Side-chain edits in an antibody Fv modelled against Clostridium excisionase

The target was excisionase from Clostridium.

Target sequence: MEELLKEILVELRKNSEKENAGDKLTYTLKECSYISGIGLNTLQEEISKQNSDFPFFKIGKKVMVDKKLFHQWLENISMVHQELRK

Starting Fv, with residues numbered sequentially along each chain: VH: EVQLVESGGGLVQPGRSLRLSCTASGFTFSSYDMSWVRQAPGKGLEWVAEIFSKAQSYHTEYAESVKGRFTISRDDSKSIVYLQMNSLRTEDTALYYCTREITVYLPGYSLSYYAMDVWGKGTTVTVSS VL: DIQMTQSPSSVSASVGDRVTITCRASQSIFKSLNWYQQKPGKAPKLLIYAASNLQSGVPSRFSGSGSGTDFTLTISSLQPEDFASYFCQQEWSNTDTFGGGTKVEME

Every statement about binding here rests on computed assessments of predicted structures, with nothing measured.

The first variant carried light-chain F30I in CDR-L1 and was a poorer predicted binder than the starting design. Phe30 had rested against Gln44, Glu45 and Ser48 along a target helix. No reliable binding pose emerged with isoleucine, so its contacts could not be read, but a shorter, branched side chain plausibly covered that surface less well than a flat ring. Phe30 stayed.

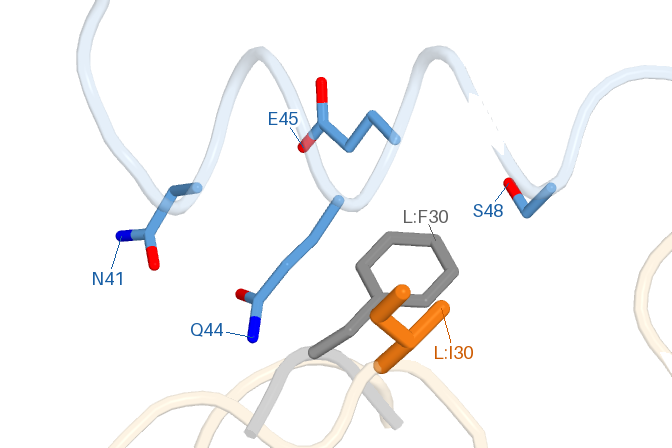
Light-chain F30I beside target Asn41, Gln44, Glu45 and Ser48, with the old side chain in gray, the new one in orange and target residues in blue. Here and below, any dashes link polar atoms that lie close in one sampled model; some don't hold up in repeat predictions, and the text doesn't count them.

With light-chain W92D in CDR-L3, predicted binding was about the same. Tryptophan had packed against target Leu29, Gln44 and Val63, whereas aspartate made a hydrogen bond to Gln44. Elsewhere, heavy-chain Leu111 picked up contact with target Phe56. Those gains may have offset the loss of the large ring, and the edit was not carried forward.

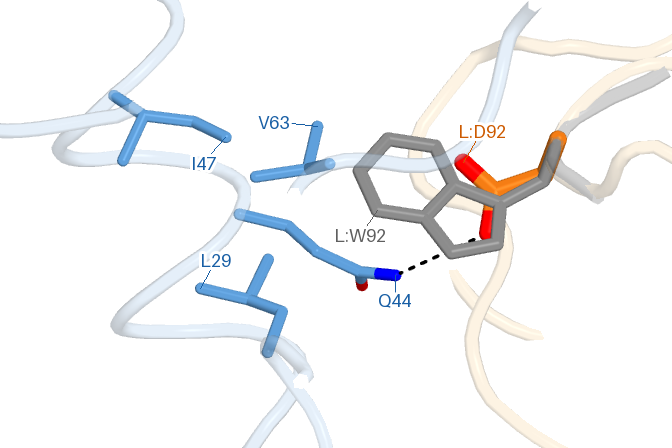
Light-chain W92D with target Leu29, Gln44, Ile47 and Val63.

Heavy-chain S110R in CDR-H3 sent computed binding sharply up. Serine had formed a backbone-to-backbone hydrogen bond with target Ser48 and another bond to the backbone of Lys49. Arginine preserved both, added hydrogen bonds to the backbone of target Ile47, Ser52 and Phe54, and lay against Ile47, Lys49, Gln50, Ser52 and Phe56. Nearby, heavy-chain Gly108 gained a backbone bond with target Gln50 and heavy-chain Leu111 met Phe56, although light-chain Asn94 stopped packing against target Lys62.

Here a target helix gives way to a loop, an arrangement that tends to leave backbone carbonyls available. Arginine's long reach and multiple hydrogen-bond donors probably suited it to gathering them. This variant became the best design so far.

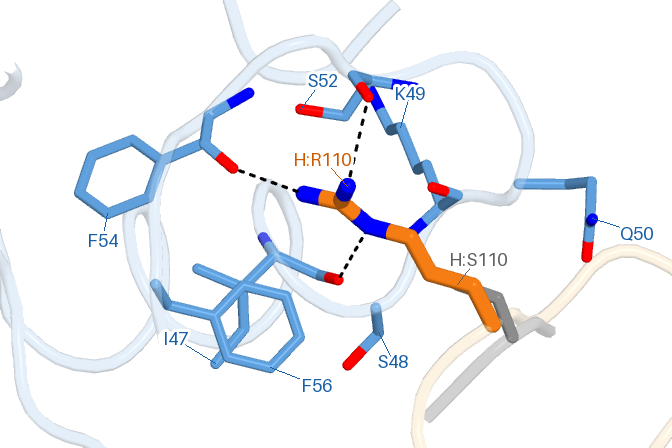
Heavy-chain S110R with target Ile47, Ser48, Lys49, Gln50, Ser52, Phe54 and Phe56.

On that background, heavy-chain S112D in CDR-H3 gave a much poorer predicted binder. Serine had hydrogen-bonded to target Lys58, but aspartate only grazed it and formed no salt bridge. Light-chain Phe30 also lost a backbone hydrogen bond to target Gln44, while heavy-chain Arg110 added packing against target Ser48. A carboxylate is costly to strip of water unless it finds a well-placed partner, which may explain why having a lysine nearby was not enough. The edit was dropped.

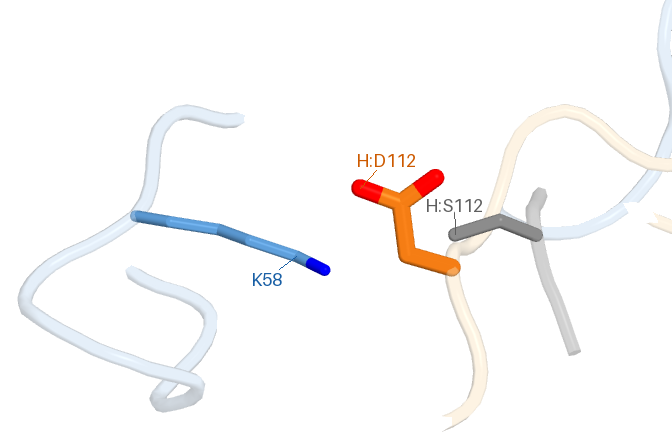
Heavy-chain S112D next to target Lys58.

Next came light-chain S28D in CDR-L1, for which predicted binding was far weaker. Ser28 had sat against target Leu40 and Asn41, hydrogen-bonding to Asn41 and Gln44 through its side chain and to Gln44 through its backbone as well. The aspartate variant could not be placed on the target with confidence. Aspartate is larger, charged and unable to donate a hydrogen bond as a hydroxyl does, any of which could have upset this arrangement. Serine was retained.

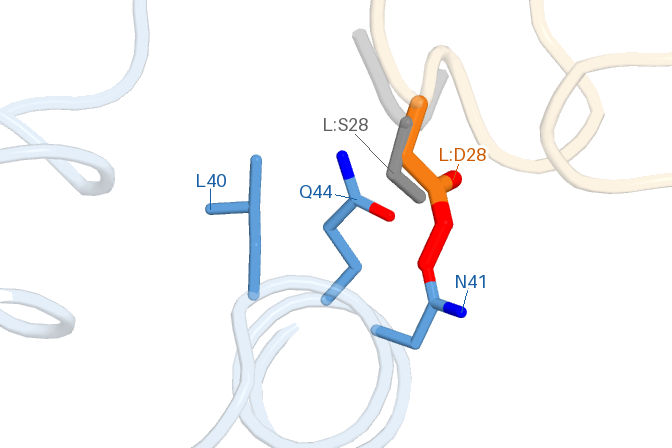
Light-chain S28D with target Leu40, Asn41 and Gln44.

One position along, light-chain I29L left computed binding essentially unchanged. Isoleucine and leucine each made only glancing contact with target Gln44. This CDR-L1 position usually points inward to support the loop, so a similar hydrophobic residue probably served equally well. The best design so far kept Ile29.

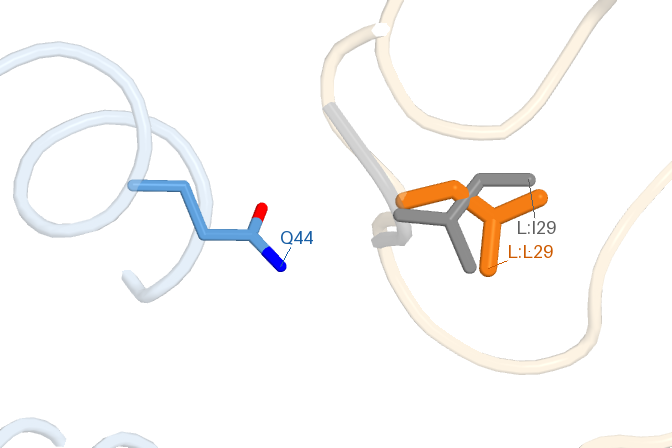
Light-chain I29L near target Gln44.

The variant with light-chain N94S in CDR-L3 was predicted to bind more weakly. Asparagine had hydrogen-bonded to the backbone of target Ile59, Lys61 and Lys62, around a turn between strands. Serine made none of those bonds and merely brushed Lys62. Although still polar, it was probably too short to span the distance that the amide had covered, and Asn94 remained.

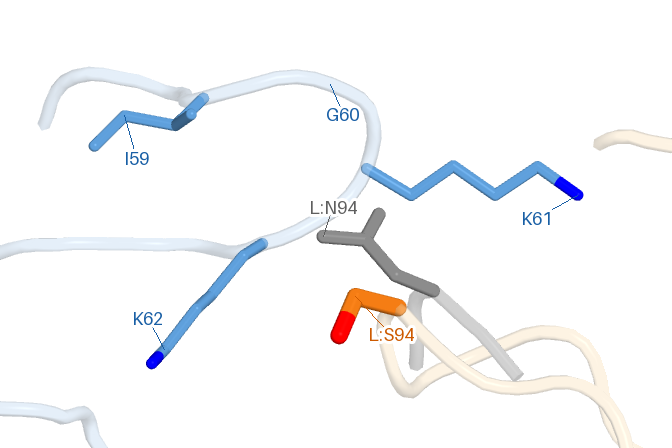
Light-chain N94S with target Ile59, Gly60, Lys61 and Lys62.

Light-chain S28Y was expected to be a much weaker binder than the best design so far. In place of serine's close contacts with target Leu40, Asn41 and Gln44, there was no trustworthy pose to inspect. Tyrosine also has a hydroxyl, but carries it at the far end of a bulky ring, where it was unlikely to reproduce the same bonds. The edit was set aside.

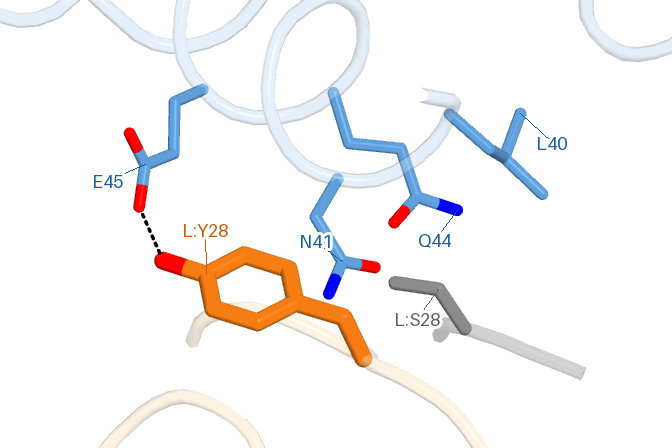
Light-chain S28Y with target Leu40, Asn41, Gln44 and Glu45.

With light-chain S28L, computed binding fell steeply. The pose was again uncertain, and leucine had no side-chain group that could replace serine's hydrogen bonds to target Asn41 and Gln44. Charged, aromatic and aliphatic replacements had now all fared badly. All were larger than serine, suggesting that this spot against the helix needed small size together with a closely placed hydroxyl. Ser28 stayed.

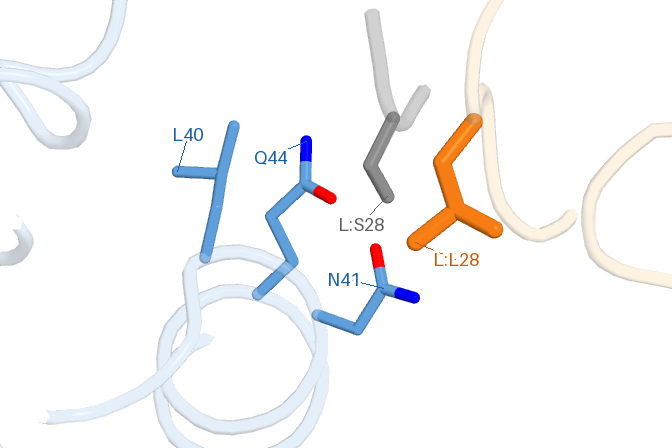
Light-chain S28L with target Leu40, Asn41 and Gln44.

Back in CDR-H3, heavy-chain R110Y made predicted binding far weaker. Arginine had been bonded to the backbone of target Ile47, Lys49, Ser52 and Phe54, whereas the tyrosine variant yielded no dependable model of the complex. A rigid ring with a single hydroxyl presumably could not stand in for the guanidinium group, and arginine was kept.

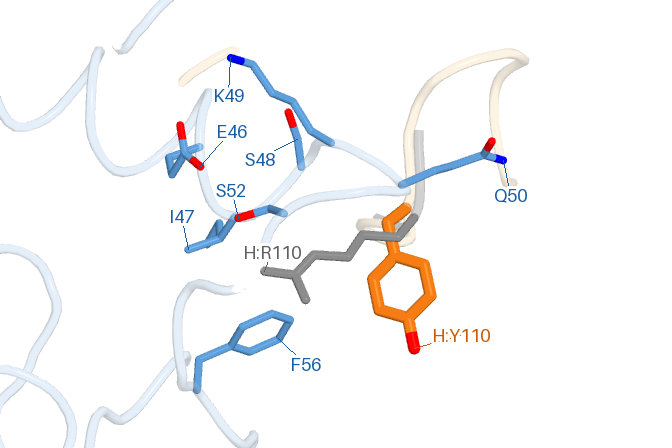
Heavy-chain R110Y with target Glu46 through Gln50, Ser52 and Phe56.

Light-chain F30L produced a poorer predicted binder. Phenylalanine had covered target Gln44, Glu45 and Ser48 and made a backbone hydrogen bond to Gln44, while leucine retained only the packing against Gln44. Light-chain Ser28 also lost touch with target Leu40. On the heavy chain, His59 gained contact with target Ile59 and Arg110 added hydrogen bonds with target Glu46 and Gln50, evidently without making up the difference. Together with F30I, this suggested that the broad ring mattered beyond simple hydrophobicity, and Phe30 was retained.

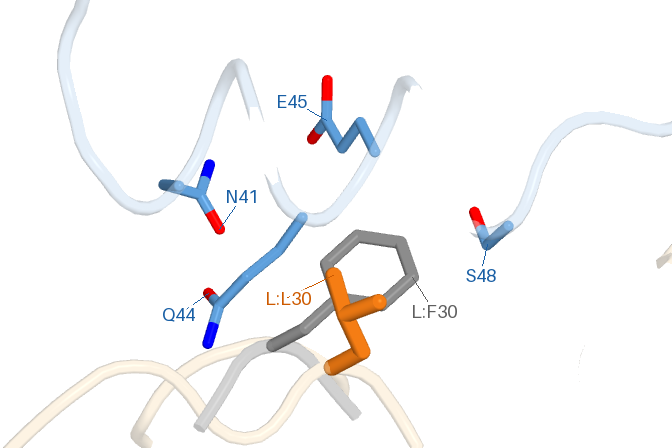
Light-chain F30L with target Asn41, Gln44, Glu45 and Ser48.

The heavy-chain S112P variant was predicted to bind more tightly. Serine's hydrogen bond to target Lys58 disappeared and proline scarcely touched that residue, so the contacts did not explain the gain. One possibility is that proline, by restricting the backbone, steadied CDR-H3 in its bound shape. Since aspartate had lost the same bond with the opposite outcome, that loss alone was unlikely to account for S112D. Pro112 joined Arg110 in the best design so far.

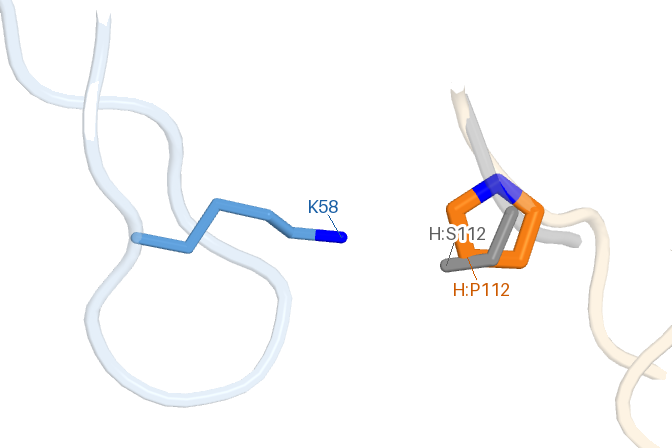
Heavy-chain S112P next to target Lys58.

Heavy-chain R110N, made on this new background, was a far poorer predicted binder. Asparagine held on to the backbone-to-backbone bond with target Ser48 and the packing against Gln50. Gone were the side-chain bonds to the backbone of target Ile47, Lys49, Ser52 and Phe54, along with packing against Lys49, Ser52 and Phe56. An amide can donate hydrogen bonds, but this one apparently lacked the reach, and it also lacked arginine's charge. The edit was not kept.

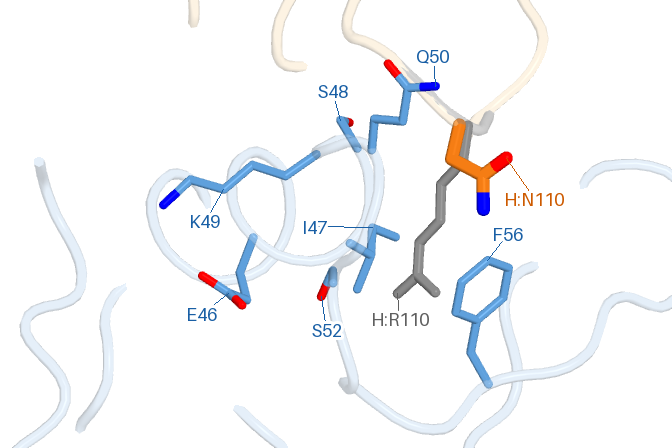
Heavy-chain R110N with target Glu46 through Gln50, Ser52 and Phe56.

For heavy-chain Y114L, further along CDR-H3, computed binding went down by a large margin. Tyrosine had hydrogen-bonded to target Lys58 while lying against Lys61, and leucine kept only the Lys61 contact. Heavy-chain Phe52 also came away from target Gly60 and Lys61, and heavy-chain Glu101 lost its salt bridge to Lys61. In exchange, light-chain Glu91 and Ser93 gained backbone hydrogen bonds to that lysine, and light-chain Trp92 met target Ile47. Tyrosine therefore seemed to help organize the site around Lys61 as well as engaging Lys58, and it stayed.

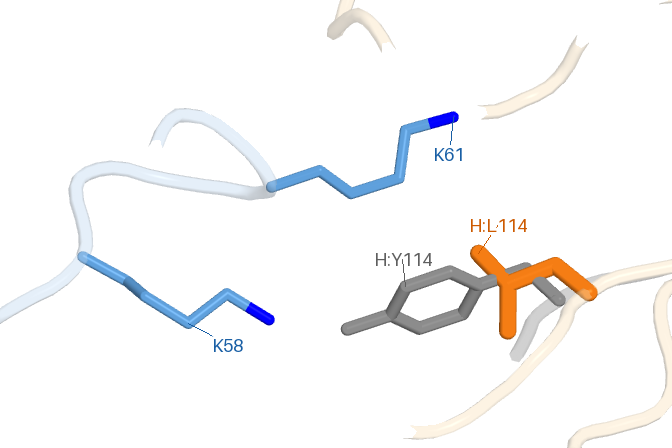
Heavy-chain Y114L with target Lys58 and Lys61.

Heavy-chain R110Y was then tried with Pro112 present, and the variant was expected to be a much weaker binder. This time there was a pose to examine. Tyrosine kept the backbone bond with target Ser48 and rested against Gln50 and Phe56, but made none of arginine's side-chain hydrogen bonds to the target backbone. That supported the inference that bulk could not replace the polar network, and Arg110 remained.

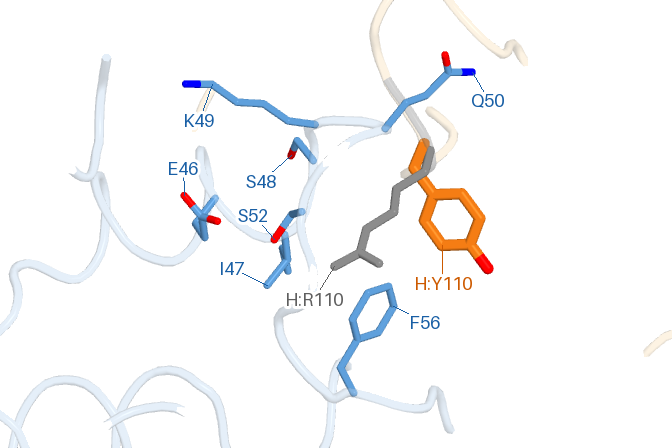
Heavy-chain R110Y shown among target Glu46 through Gln50, Ser52 and Phe56.

In CDR-H2, heavy-chain H59Y made no appreciable difference to predicted binding. In the best design so far, histidine only skimmed target Ile59 and Gly60, and tyrosine packed more fully against both. The extra contact apparently counted for little at this position, and His59 was left in place.

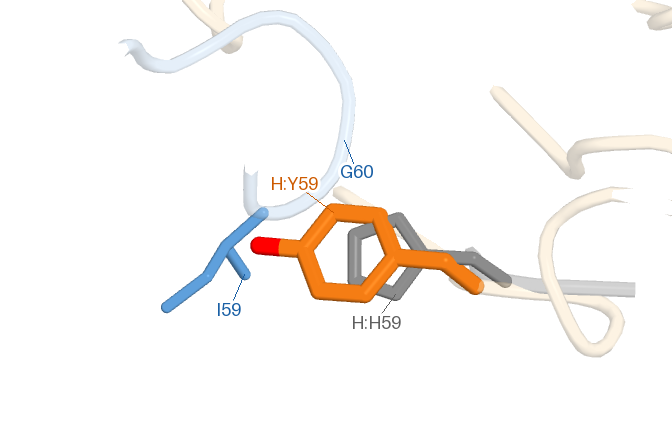
Heavy-chain H59Y with target Ile59 and Gly60.

With heavy-chain F52L, also in CDR-H2, predicted binding was stronger. Leucine lay against target Gly60 and Lys61 just as phenylalanine had, so the differences were in the surroundings. Heavy-chain Asp33 gained a salt bridge to Lys61, and heavy-chain Glu50 added packing against it. Meanwhile, light-chain Asp96 lost its salt bridge to that lysine, and light-chain Asn94 lost its bonds to the backbone of target Ile59 and Lys61. The smaller side chain may have let the lysine settle more favorably among the heavy-chain acidic residues. The edit was kept.

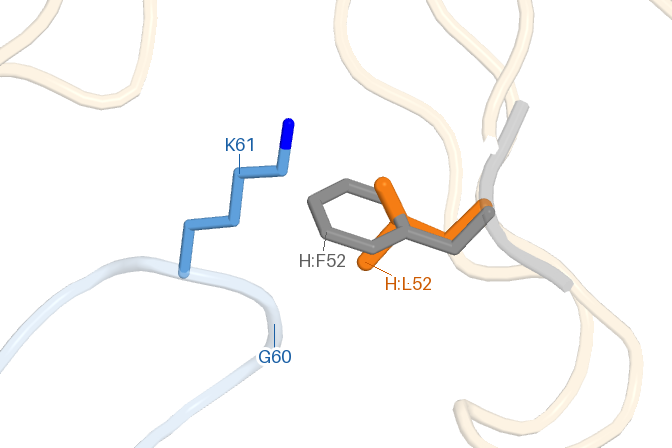
Heavy-chain F52L with target Gly60 and Lys61.

The best design overall combined heavy-chain S110R, S112P and F52L with an unchanged light chain. It was expected to be a far stronger binder than the starting design, and its interface was modelled with confidence.

Final sequence: VH: EVQLVESGGGLVQPGRSLRLSCTASGFTFSSYDMSWVRQAPGKGLEWVAEILSKAQSYHTEYAESVKGRFTISRDDSKSIVYLQMNSLRTEDTALYYCTREITVYLPGYRLPYYAMDVWGKGTTVTVSS VL: DIQMTQSPSSVSASVGDRVTITCRASQSIFKSLNWYQQKPGKAPKLLIYAASNLQSGVPSRFSGSGSGTDFTLTISSLQPEDFASYFCQQEWSNTDTFGGGTKVEME

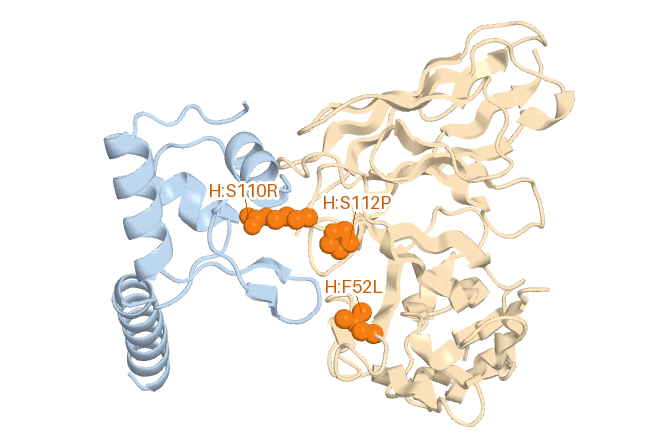
The whole final complex, with the target in pale blue, the binder in pale orange and the side chains changed by heavy-chain F52L, S110R and S112P as orange spheres.

For a binder to this target, the predictions most clearly favored arginine at heavy-chain position 110, where a long hydrogen-bond donor could reach the target backbone from Ile47 to Phe54. Around target Lys61, they favored an acidic site made of heavy-chain Asp33, Glu50 and Glu101, though these were never edited themselves, flanked by heavy-chain Leu52 and by Tyr114, which also bonded to target Lys58. Proline was preferred at heavy-chain position 112, possibly for loop shape. Along the target helix from Leu40 to Ser48, they favored a small hydroxyl side chain at light-chain position 28 and an aromatic ring at 30. Asparagine outperformed serine at light-chain position 94, although its backbone bonds were absent from the final model.

The choices to avoid, by these predictions, were larger residues at light-chain 28, aliphatic ones at light-chain 30, asparagine or tyrosine at heavy-chain 110, aspartate at heavy-chain 112 and leucine at heavy-chain 114. Light-chain positions 29 and 92 and heavy-chain position 59 each tolerated the one replacement tried, with no clear gain in computed binding.